User: The target is a PqqD family protein from Phenylobacterium sp.

Target sequence: MSDVAYAICGPSVVGEVIDGEAIIVDLRSGAYYSADGVGGAIWQAIEAGAGRQAIIDWALGAYPGQAGVVADVEGFLETLLANELVRADVQDAARPQIAAPQPYQAPALAVHKDMQDLITLDPIHDVDDMGWPTRKAAD

Starting nanobody, numbered sequentially: EVQLVESGGGVVQPGGSLRLSCVASRIIFTLKVVAWYRQTPGNQRDWLATITLEGVTLYADSVKGRFTVSRDNAKNTVYLQMNSLRPEDTALYYCRDILKNYWGQGTLVTVSS

The predicted pose of the binder on its target:
Amino acid sequence: MSDVAYAICGPSVVGEVIDGEAIIVDLRSGAYYSADGVGGAIWQAIEAGAGRQAIIDWALGAYPGQAGVVADVEGFLETLLANELVRADVQDAARPQIAAPQPYQAPALAVHKDMQDLITLDPIHDVDDMGWPTRKAAD
Amino acid sequence: EVQLVESGGGVVQPGGSLRLSCVASRIIFTLKVVAWYRQTPGNQRDWLATITLEGVTLYADSVKGRFTVSRDNAKNTVYLQMNSLRPEDTALYYCRDILKNYWGQGTLVTVSS
């Protein structure tokens, strides 16, 4: 009941999880962030209202016998707080169902400096010889 | 399949203005964070501006003061108003849903005498 909930620092911070990867944009700075695997799962859980203890409990259950999982999760949450992507909230936290990516890898937040960097991750499907994108079916 | 559709490109004289529009091909998809980019032959795309559903905006220094991004949430449409156009603004202009990584096919803007 008294778990600490997190809230995404909207409206300037916006994120979404697609195929287990969180993409997070901070319009205050123009920075992009990404997290996959466990980090993506944690972000999705925060979007669903999960509290700090709920996330820690989930990780312990999802990765039994994994050394250092609590420290890894706490470090990731501290990184989200330090980058002002989330804030602590006094509301009752939820305990959503969270996917458990395998194998375990410690959650990490990749930091991109600006919107230009994200382009290199998502190339355009087709281009012509001059570099102009083309309609694939029309040609 | 969801795509973004740009429109409003064309030929304009230097100093002129154009307004580009960006819509989703399916009305059910809310455009949550949309960015505009442009590309010239042989170069990678340059980011120009971003707008969120709540109207928070960010601009590249190269277009600040000349370009304005805006949106009409009732129409689920994002706009790029381009003023004081120069020949170097000639490019293929794209909108992109940043979070879902949906791109449009682009609309050509040509600024020439």
């Amino acid at each position: 009941m008294s778990d600490v909930a997190y809230a995404i620092c909207g409206p300037s911070v916006v994120g979404e999880v697609i195929d287990g990867e969180a993409i997070i944009v901070d319009l205050r700075s123009g920075a992009y962030y990404s997290a996959d695997g466990v980090g993506g799962a944690i972000w999705q859980a925060i979007e669903a209202g999960a509290g700090r203890q709920a996330i820690i409990d989930w990780a312990l259950g999802a990765y039994p016998g994994q050394a250092g999982v609590v420290a890894d999760v706490e470090g990731f949450l501290e990184t989200l707080l330090a980058n002002e992507l989330v804030r602590a909230d006094v509301q009752d936290a939820a305990r959503p169902q969270i996917a458990a990516p395998q194998p375990y890898q410690a959650p990490a937040l990749a930091v991109h400096k600006d919107m230009q960097d994200l382009i290199t991750l998502d190339p355009i499907h087709d281009v012509d010889d001059m570099g102009w994108p083309t309609r694939k079916a029309a040609d | 399949e969801v795509q973004l559709v740009e429109s409003g490109g064309g030929v304009v004289q230097p100093g002129g203005s154009l307004r580009l529009s960006c819509v989703a091909s399916r009305i059910i998809f809310t455009l949550k964070v949309v960015a505009w980019y442009r590309q010239t032959p042989g170069n990678q795309r340059d980011w120009l501006a971003t707008i969120t559903l709540e109207g928070v905006t960010l601009y590249a220094d190269s277009v600040k003061g000349r370009f304005t991004v805006s949106r009409d949430n009732a129409k689920n449409t994002v706009y790029l108003q381009m003023n004081s156009l120069r020949p170097e603004d000639t490019a293929l202009y794209y909108c992109r849903d940043i979070l879902k990584n949906y791109w449009g096919q682009g609309t050509l803007v040509t600024v020439s005498s």

All structures and binding changes here are computed predictions, not laboratory measurements.

The first design is Thr50Arg + Leu99Val. The binder's Thr50, in CDR2, packs against target Leu27 and Met115, while its Leu99, in CDR3, meets target Val14, Gly15, Glu16 and Ile23. Does it gain or lose affinity?

Model: Predicted affinity drops sharply, and no reliable pose emerges. Arginine may sit poorly among hydrophobic neighbors, or valine may be too short; the pair cannot be separated.

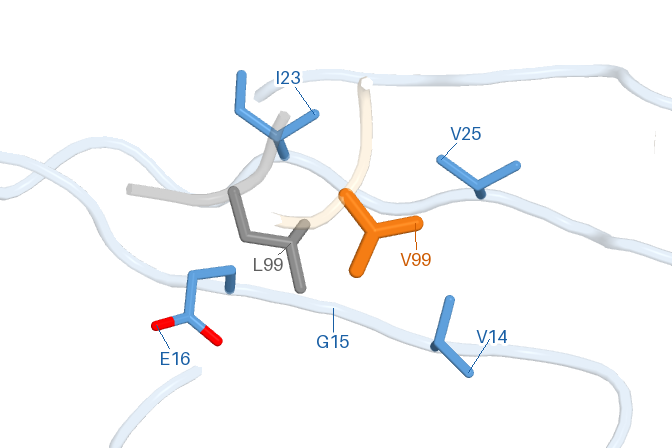
Leu99Val near target Val14, Glu16 and Ile23, with the old side chain gray, the new orange and target residues blue. In every panel, a dashed line is a polar contact in that particular model; the discussion ignores those that don't recur across predictions.

User: CDR3's Lys100 touches target Ile18 and forms a salt bridge with Glu16. Does Lys100Tyr lose affinity?

Model: No, it gains predicted affinity and becomes the parent sequence. Tyrosine hydrogen-bonds to Glu16 and packs against both residues, although binder Leu99 loses some contacts. The ring probably offers better packing while retaining a polar link.

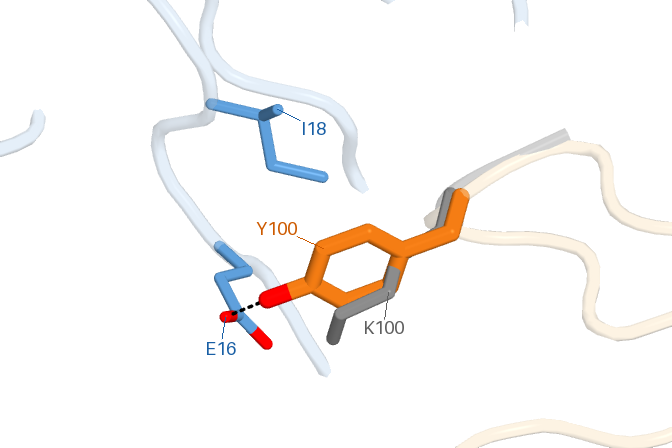
Lys100Tyr beside target Glu16 and Ile18.

User: Is Thr50Met, at the position touching target Leu27 and Met115, predicted to bind better?

Model: No, far worse, with no dependable pose. The longer side chain may not fit its present surroundings.

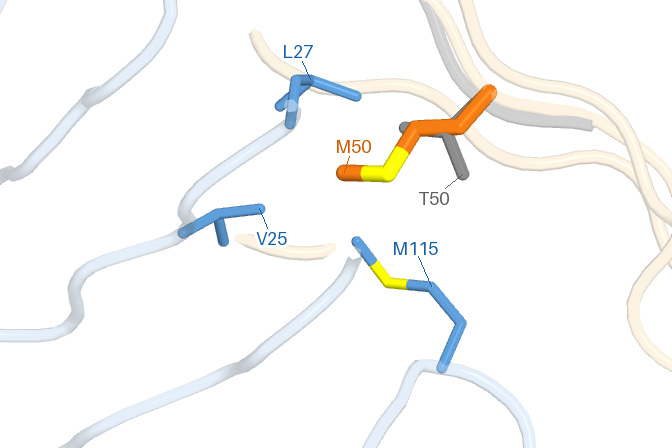
Thr50Met overlaid on the parent's pose, near target Val25, Leu27 and Met115.

User: CDR2's Leu58 only grazes target Leu27, Ser29 and Gly30. How does Leu58Gln affect affinity?

Model: Predicted affinity falls, and the binder's placement becomes uncertain. Such light contacts explain little, but a nonpolar side chain may suit this edge.

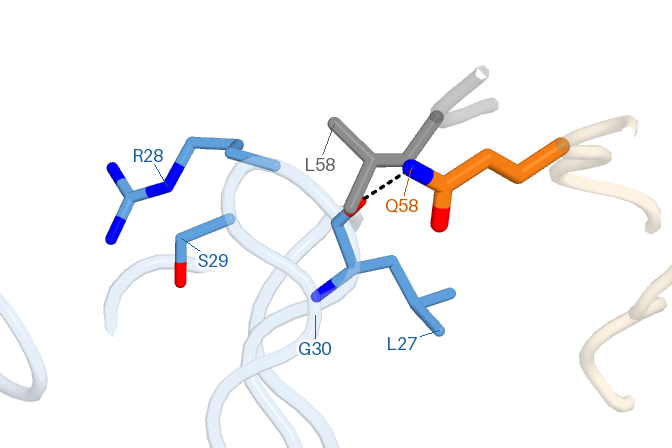
Leu58Gln near target Leu27, Ser29 and Gly30.

User: In CDR3, Tyr100 hydrogen-bonds to target Glu16 and packs against Ile18, while Tyr102 has no consistent contact. Does Tyr100Phe + Tyr102Gly lose affinity?

Model: Yes, the predicted loss is large, and no trustworthy pose remains. Phenylalanine lacks the hydroxyl that bonds to Glu16, and glycine could loosen the loop. Either might be responsible.

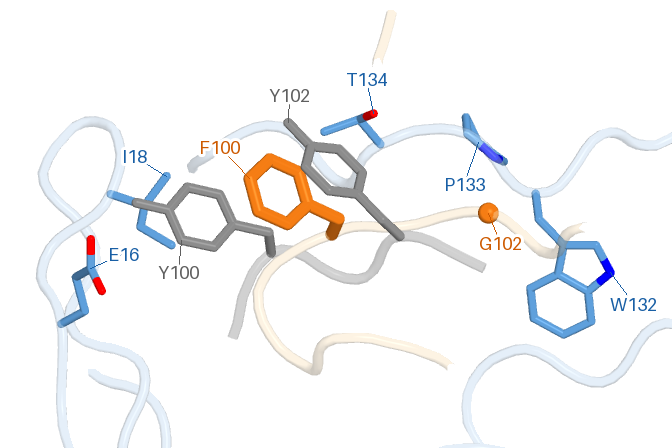
Tyr100Phe + Tyr102Gly overlaid on the parent's pose, with target Glu16, Ile18 and Trp132.

User: CDR2's Thr50 touches target Leu27 and Met115, and Thr52 touches Val14 and Leu27. Is Thr50Met + Thr52Ser predicted to bind better?

Model: Yes, far better, making it the parent sequence. Met50 reaches target Val25 and Gly30 as well as Leu27 and Met115. Ser52 keeps Leu27, and binder Leu58 now packs against target Ser29. Since Thr50Met alone fared badly, the smaller serine plausibly lets methionine settle into this hydrophobic patch.

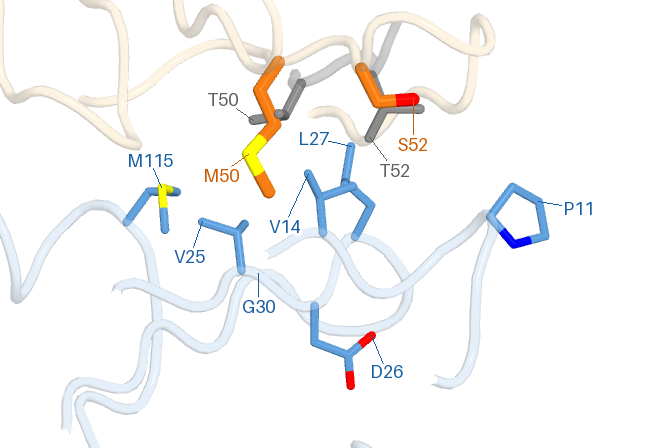
Thr50Met + Thr52Ser with target Val14, Val25, Leu27, Gly30 and Met115.

User: CDR1's Val33 rests on target Val14, and CDR2's Glu54 on Pro11. What does Val33Ile + Glu54Pro do to affinity?

Model: It greatly lowers predicted affinity. Ile33 adds target Val25, while Pro54 hardly reaches Pro11. Isoleucine may crowd the interface, or proline may distort CDR2.

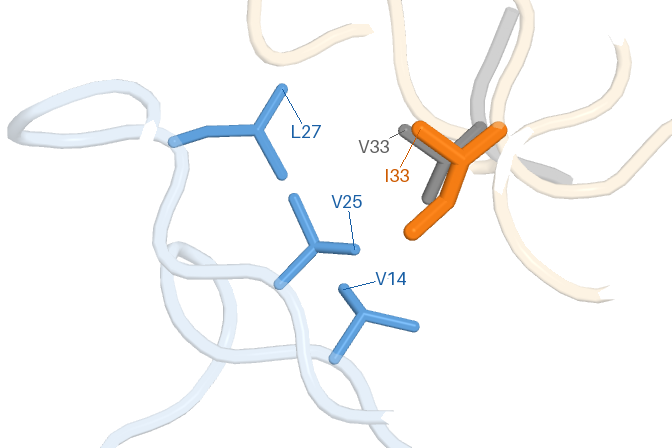
Val33Ile near target Val14, Val25 and Leu27.

User: CDR2's Ile51 just brushes target Leu27. Does Ile51Val lose affinity?

Model: No, predicted affinity is about the same, and the parent sequence stays. Valine is equally peripheral, which may explain the tolerance, though the pose shifts and binder Pro41 and Leu92 leave target Trp132.

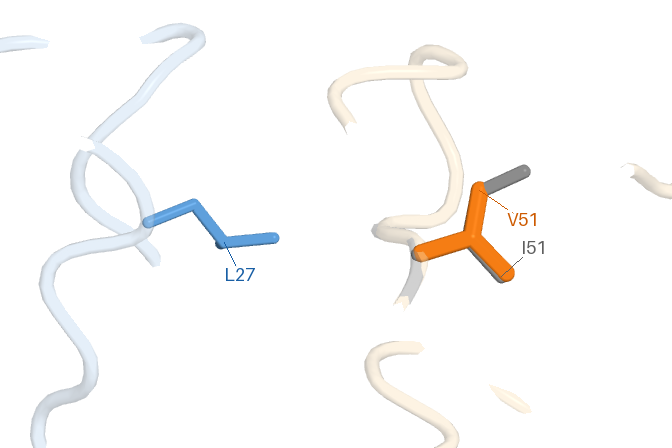
Ile51Val near target Leu27, with the parent overlaid on the new pose.

User: CDR2's Ser52 touches target Leu27, and CDR3's Asn101 hydrogen-bonds to target Asp122. Is Ser52Ala + Asn101Ser predicted to bind better?

Model: No, much worse. Both contacts persist, and binder Arg96 even gains a salt bridge to Asp122, though Leu58 loses target Ser29. The contacts do not explain so large a drop.

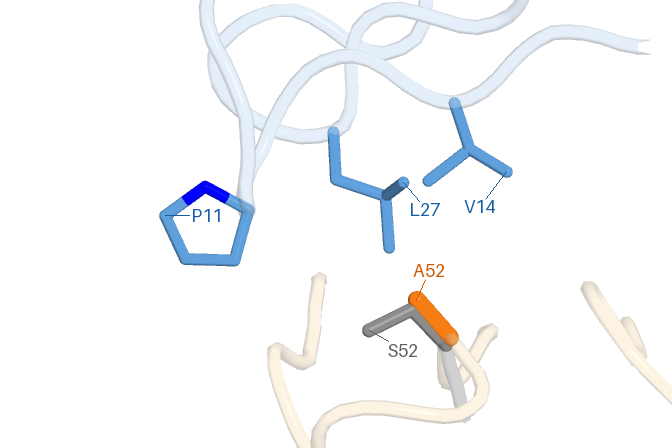
Ser52Ala near target Pro11, Val14 and Leu27.

User: CDR3's Arg96 packs against target Leu118, and Tyr100 against Glu16 and Ile18. Does Arg96Met + Tyr100Met gain or lose affinity?

Model: It loses heavily in the prediction. Met96 keeps Leu118, but Met100 retains only Ile18, and binder Ile98 leaves target Tyr32. Losing the Glu16 hydrogen bond may contribute, as may removing a positive charge near target Asp122.

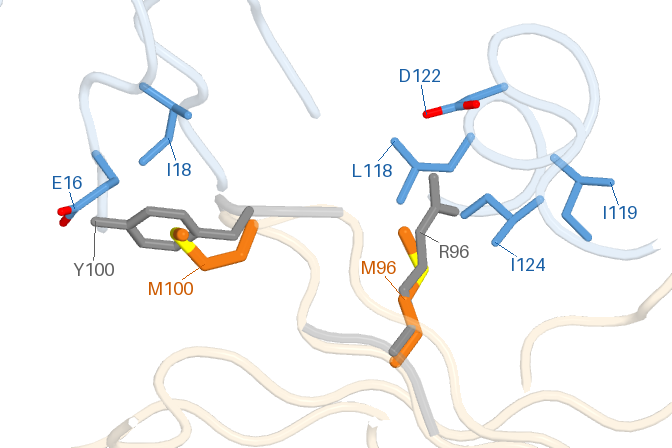
Arg96Met + Tyr100Met with target Glu16, Ile18, Leu118 and Asp122.

User: CDR1's Ile28 makes no stable target contact. Does Ile28Gly lose affinity?

Model: No, predicted affinity rises, and this becomes the parent sequence. Glycine makes no stable contact either, so any benefit is presumably indirect, perhaps through the loop's shape.

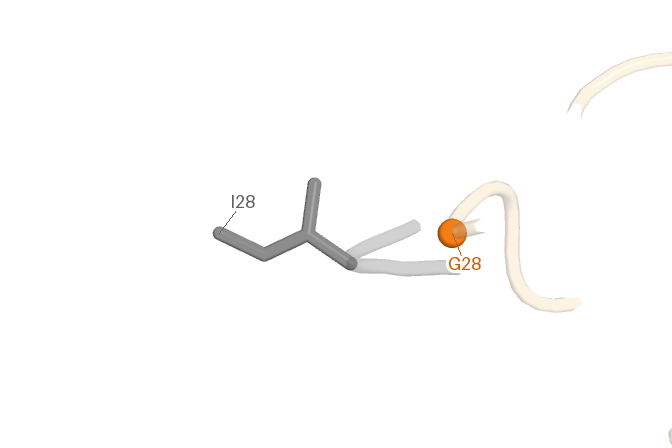
Ile28Gly, with no target residue close enough to draw.

User: CDR3's Asn101 now only skims target Asp122. Is Asn101Asp predicted to bind better?

Model: No, worse. Asp101 has no lasting contact, and binder Ile98 loses target Tyr32. Repulsion from Asp122 and nearby target Asp126 is a likely cause.

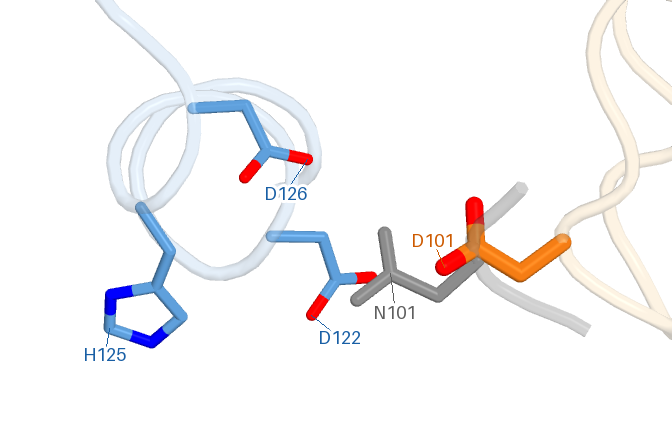
Asn101Asp near target Asp122, His125 and Asp126.

User: Binder Met50 covers target Val25, Leu27, Gly30 and Met115, while Tyr100 engages Glu16 and Ile18. How does Met50Thr + Tyr100Lys change affinity?

Model: Predicted affinity falls steeply. Lys100 restores the Glu16 salt bridge, but Thr50 touches only Leu27, and binder Ser52, Leu58 and Ile98 all lose contacts. Threonine probably underfills the patch, though either mutation could contribute.

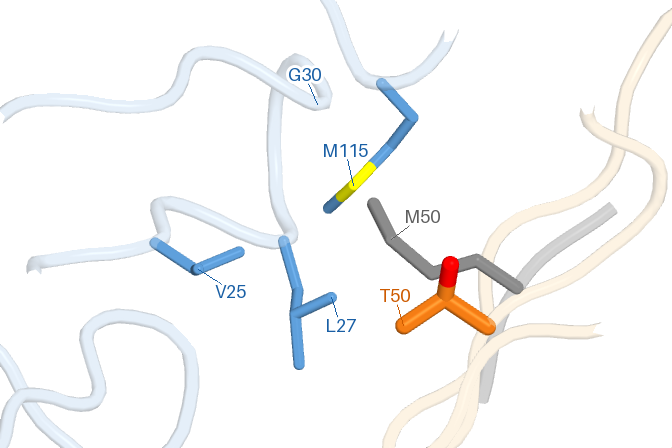
Met50Thr with target Val25, Leu27, Gly30 and Met115.

User: CDR2's Leu58 lies against target Ser29. Does Leu58Glu lose affinity?

Model: Yes, a great deal in the prediction, with no convincing pose. Together with the glutamine result, this suggests polar side chains are unwelcome here, despite target Arg28 nearby.

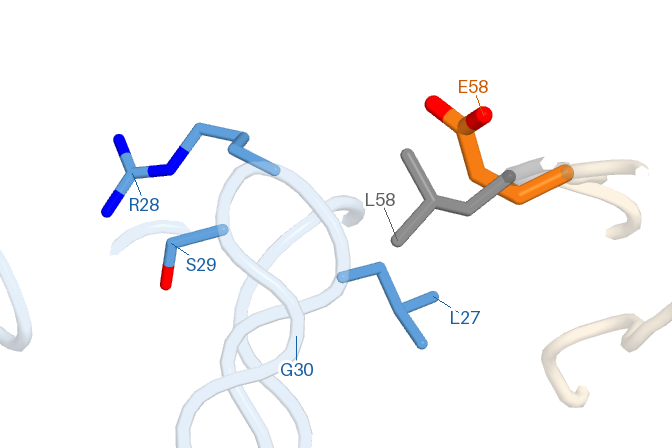
Leu58Glu near target Leu27, Arg28 and Ser29.

User: Binder Tyr100 hydrogen-bonds to target Glu16 and packs against it and Ile18. Is Tyr100Lys alone predicted to bind better?

Model: No, worse. Lysine forms the salt bridge and touches Ile18, while binder Leu58 loses target Ser29. Tyrosine's broader packing seems to outweigh the charge pair. The drop is smaller than with Met50Thr included, supporting a separate contribution from Met50.

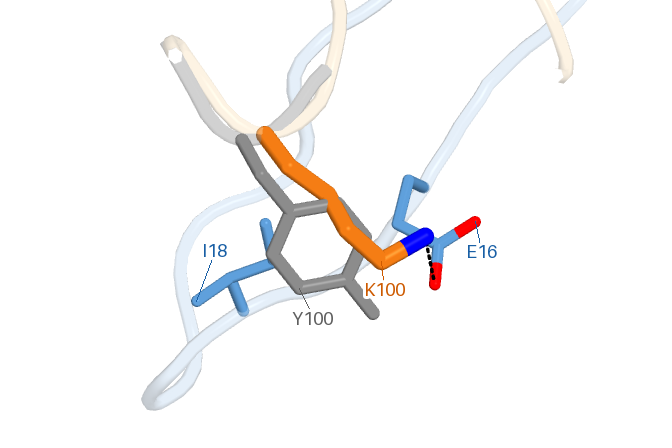
Tyr100Lys beside target Glu16 and Ile18.

User: Which design is best overall, and what does this target want?

Model: The best carries Ile28Gly + Thr50Met + Thr52Ser + Lys100Tyr and is predicted to bind far better than the start, with a confidently modelled interface.

Its sequence: EVQLVESGGGVVQPGGSLRLSCVASRIGFTLKVVAWYRQTPGNQRDWLAMISLEGVTLYADSVKGRFTVSRDNAKNTVYLQMNSLRPEDTALYYCRDILYNYWGQGTLVTVSS

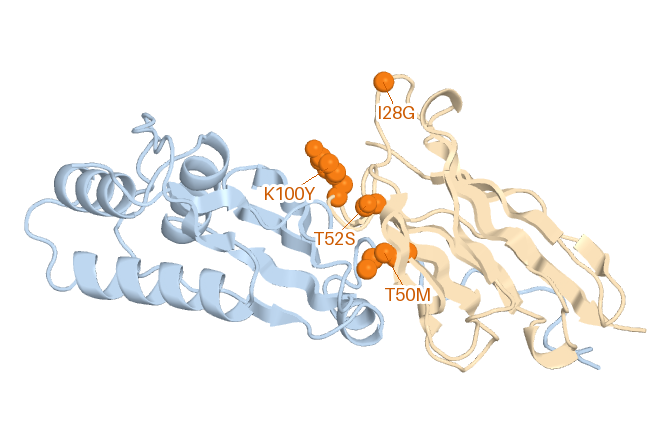
The final complex, with the target pale blue, the binder pale orange and mutated side chains as orange spheres.

The predictions favor a long hydrophobic side chain at binder position 50, covering target Val25, Leu27 and Met115, provided it is paired with the small Ser52. At 100 they favor tyrosine, which both packs against target Ile18 and hydrogen-bonds to Glu16. They also prefer leucine at 58 and, for unclear reasons, glycine at 28.

Other modelled contacts have no isolated test. Binder Ile98 packs against target Val25, Tyr32, Met115 and Leu118, and Leu99 against Ile23, while binder Lys32 pairs with Glu16. Framework Tyr37, Arg45 and Trp47 hold the target's Met115 to Ile119 stretch, and Thr40, Pro41 and Leu108 meet its Trp132.

The predictions argue against methionine at 50 with threonine at 52, glutamine or glutamate at 58, a return to lysine at 100, and a negative charge at 101 facing target Asp122.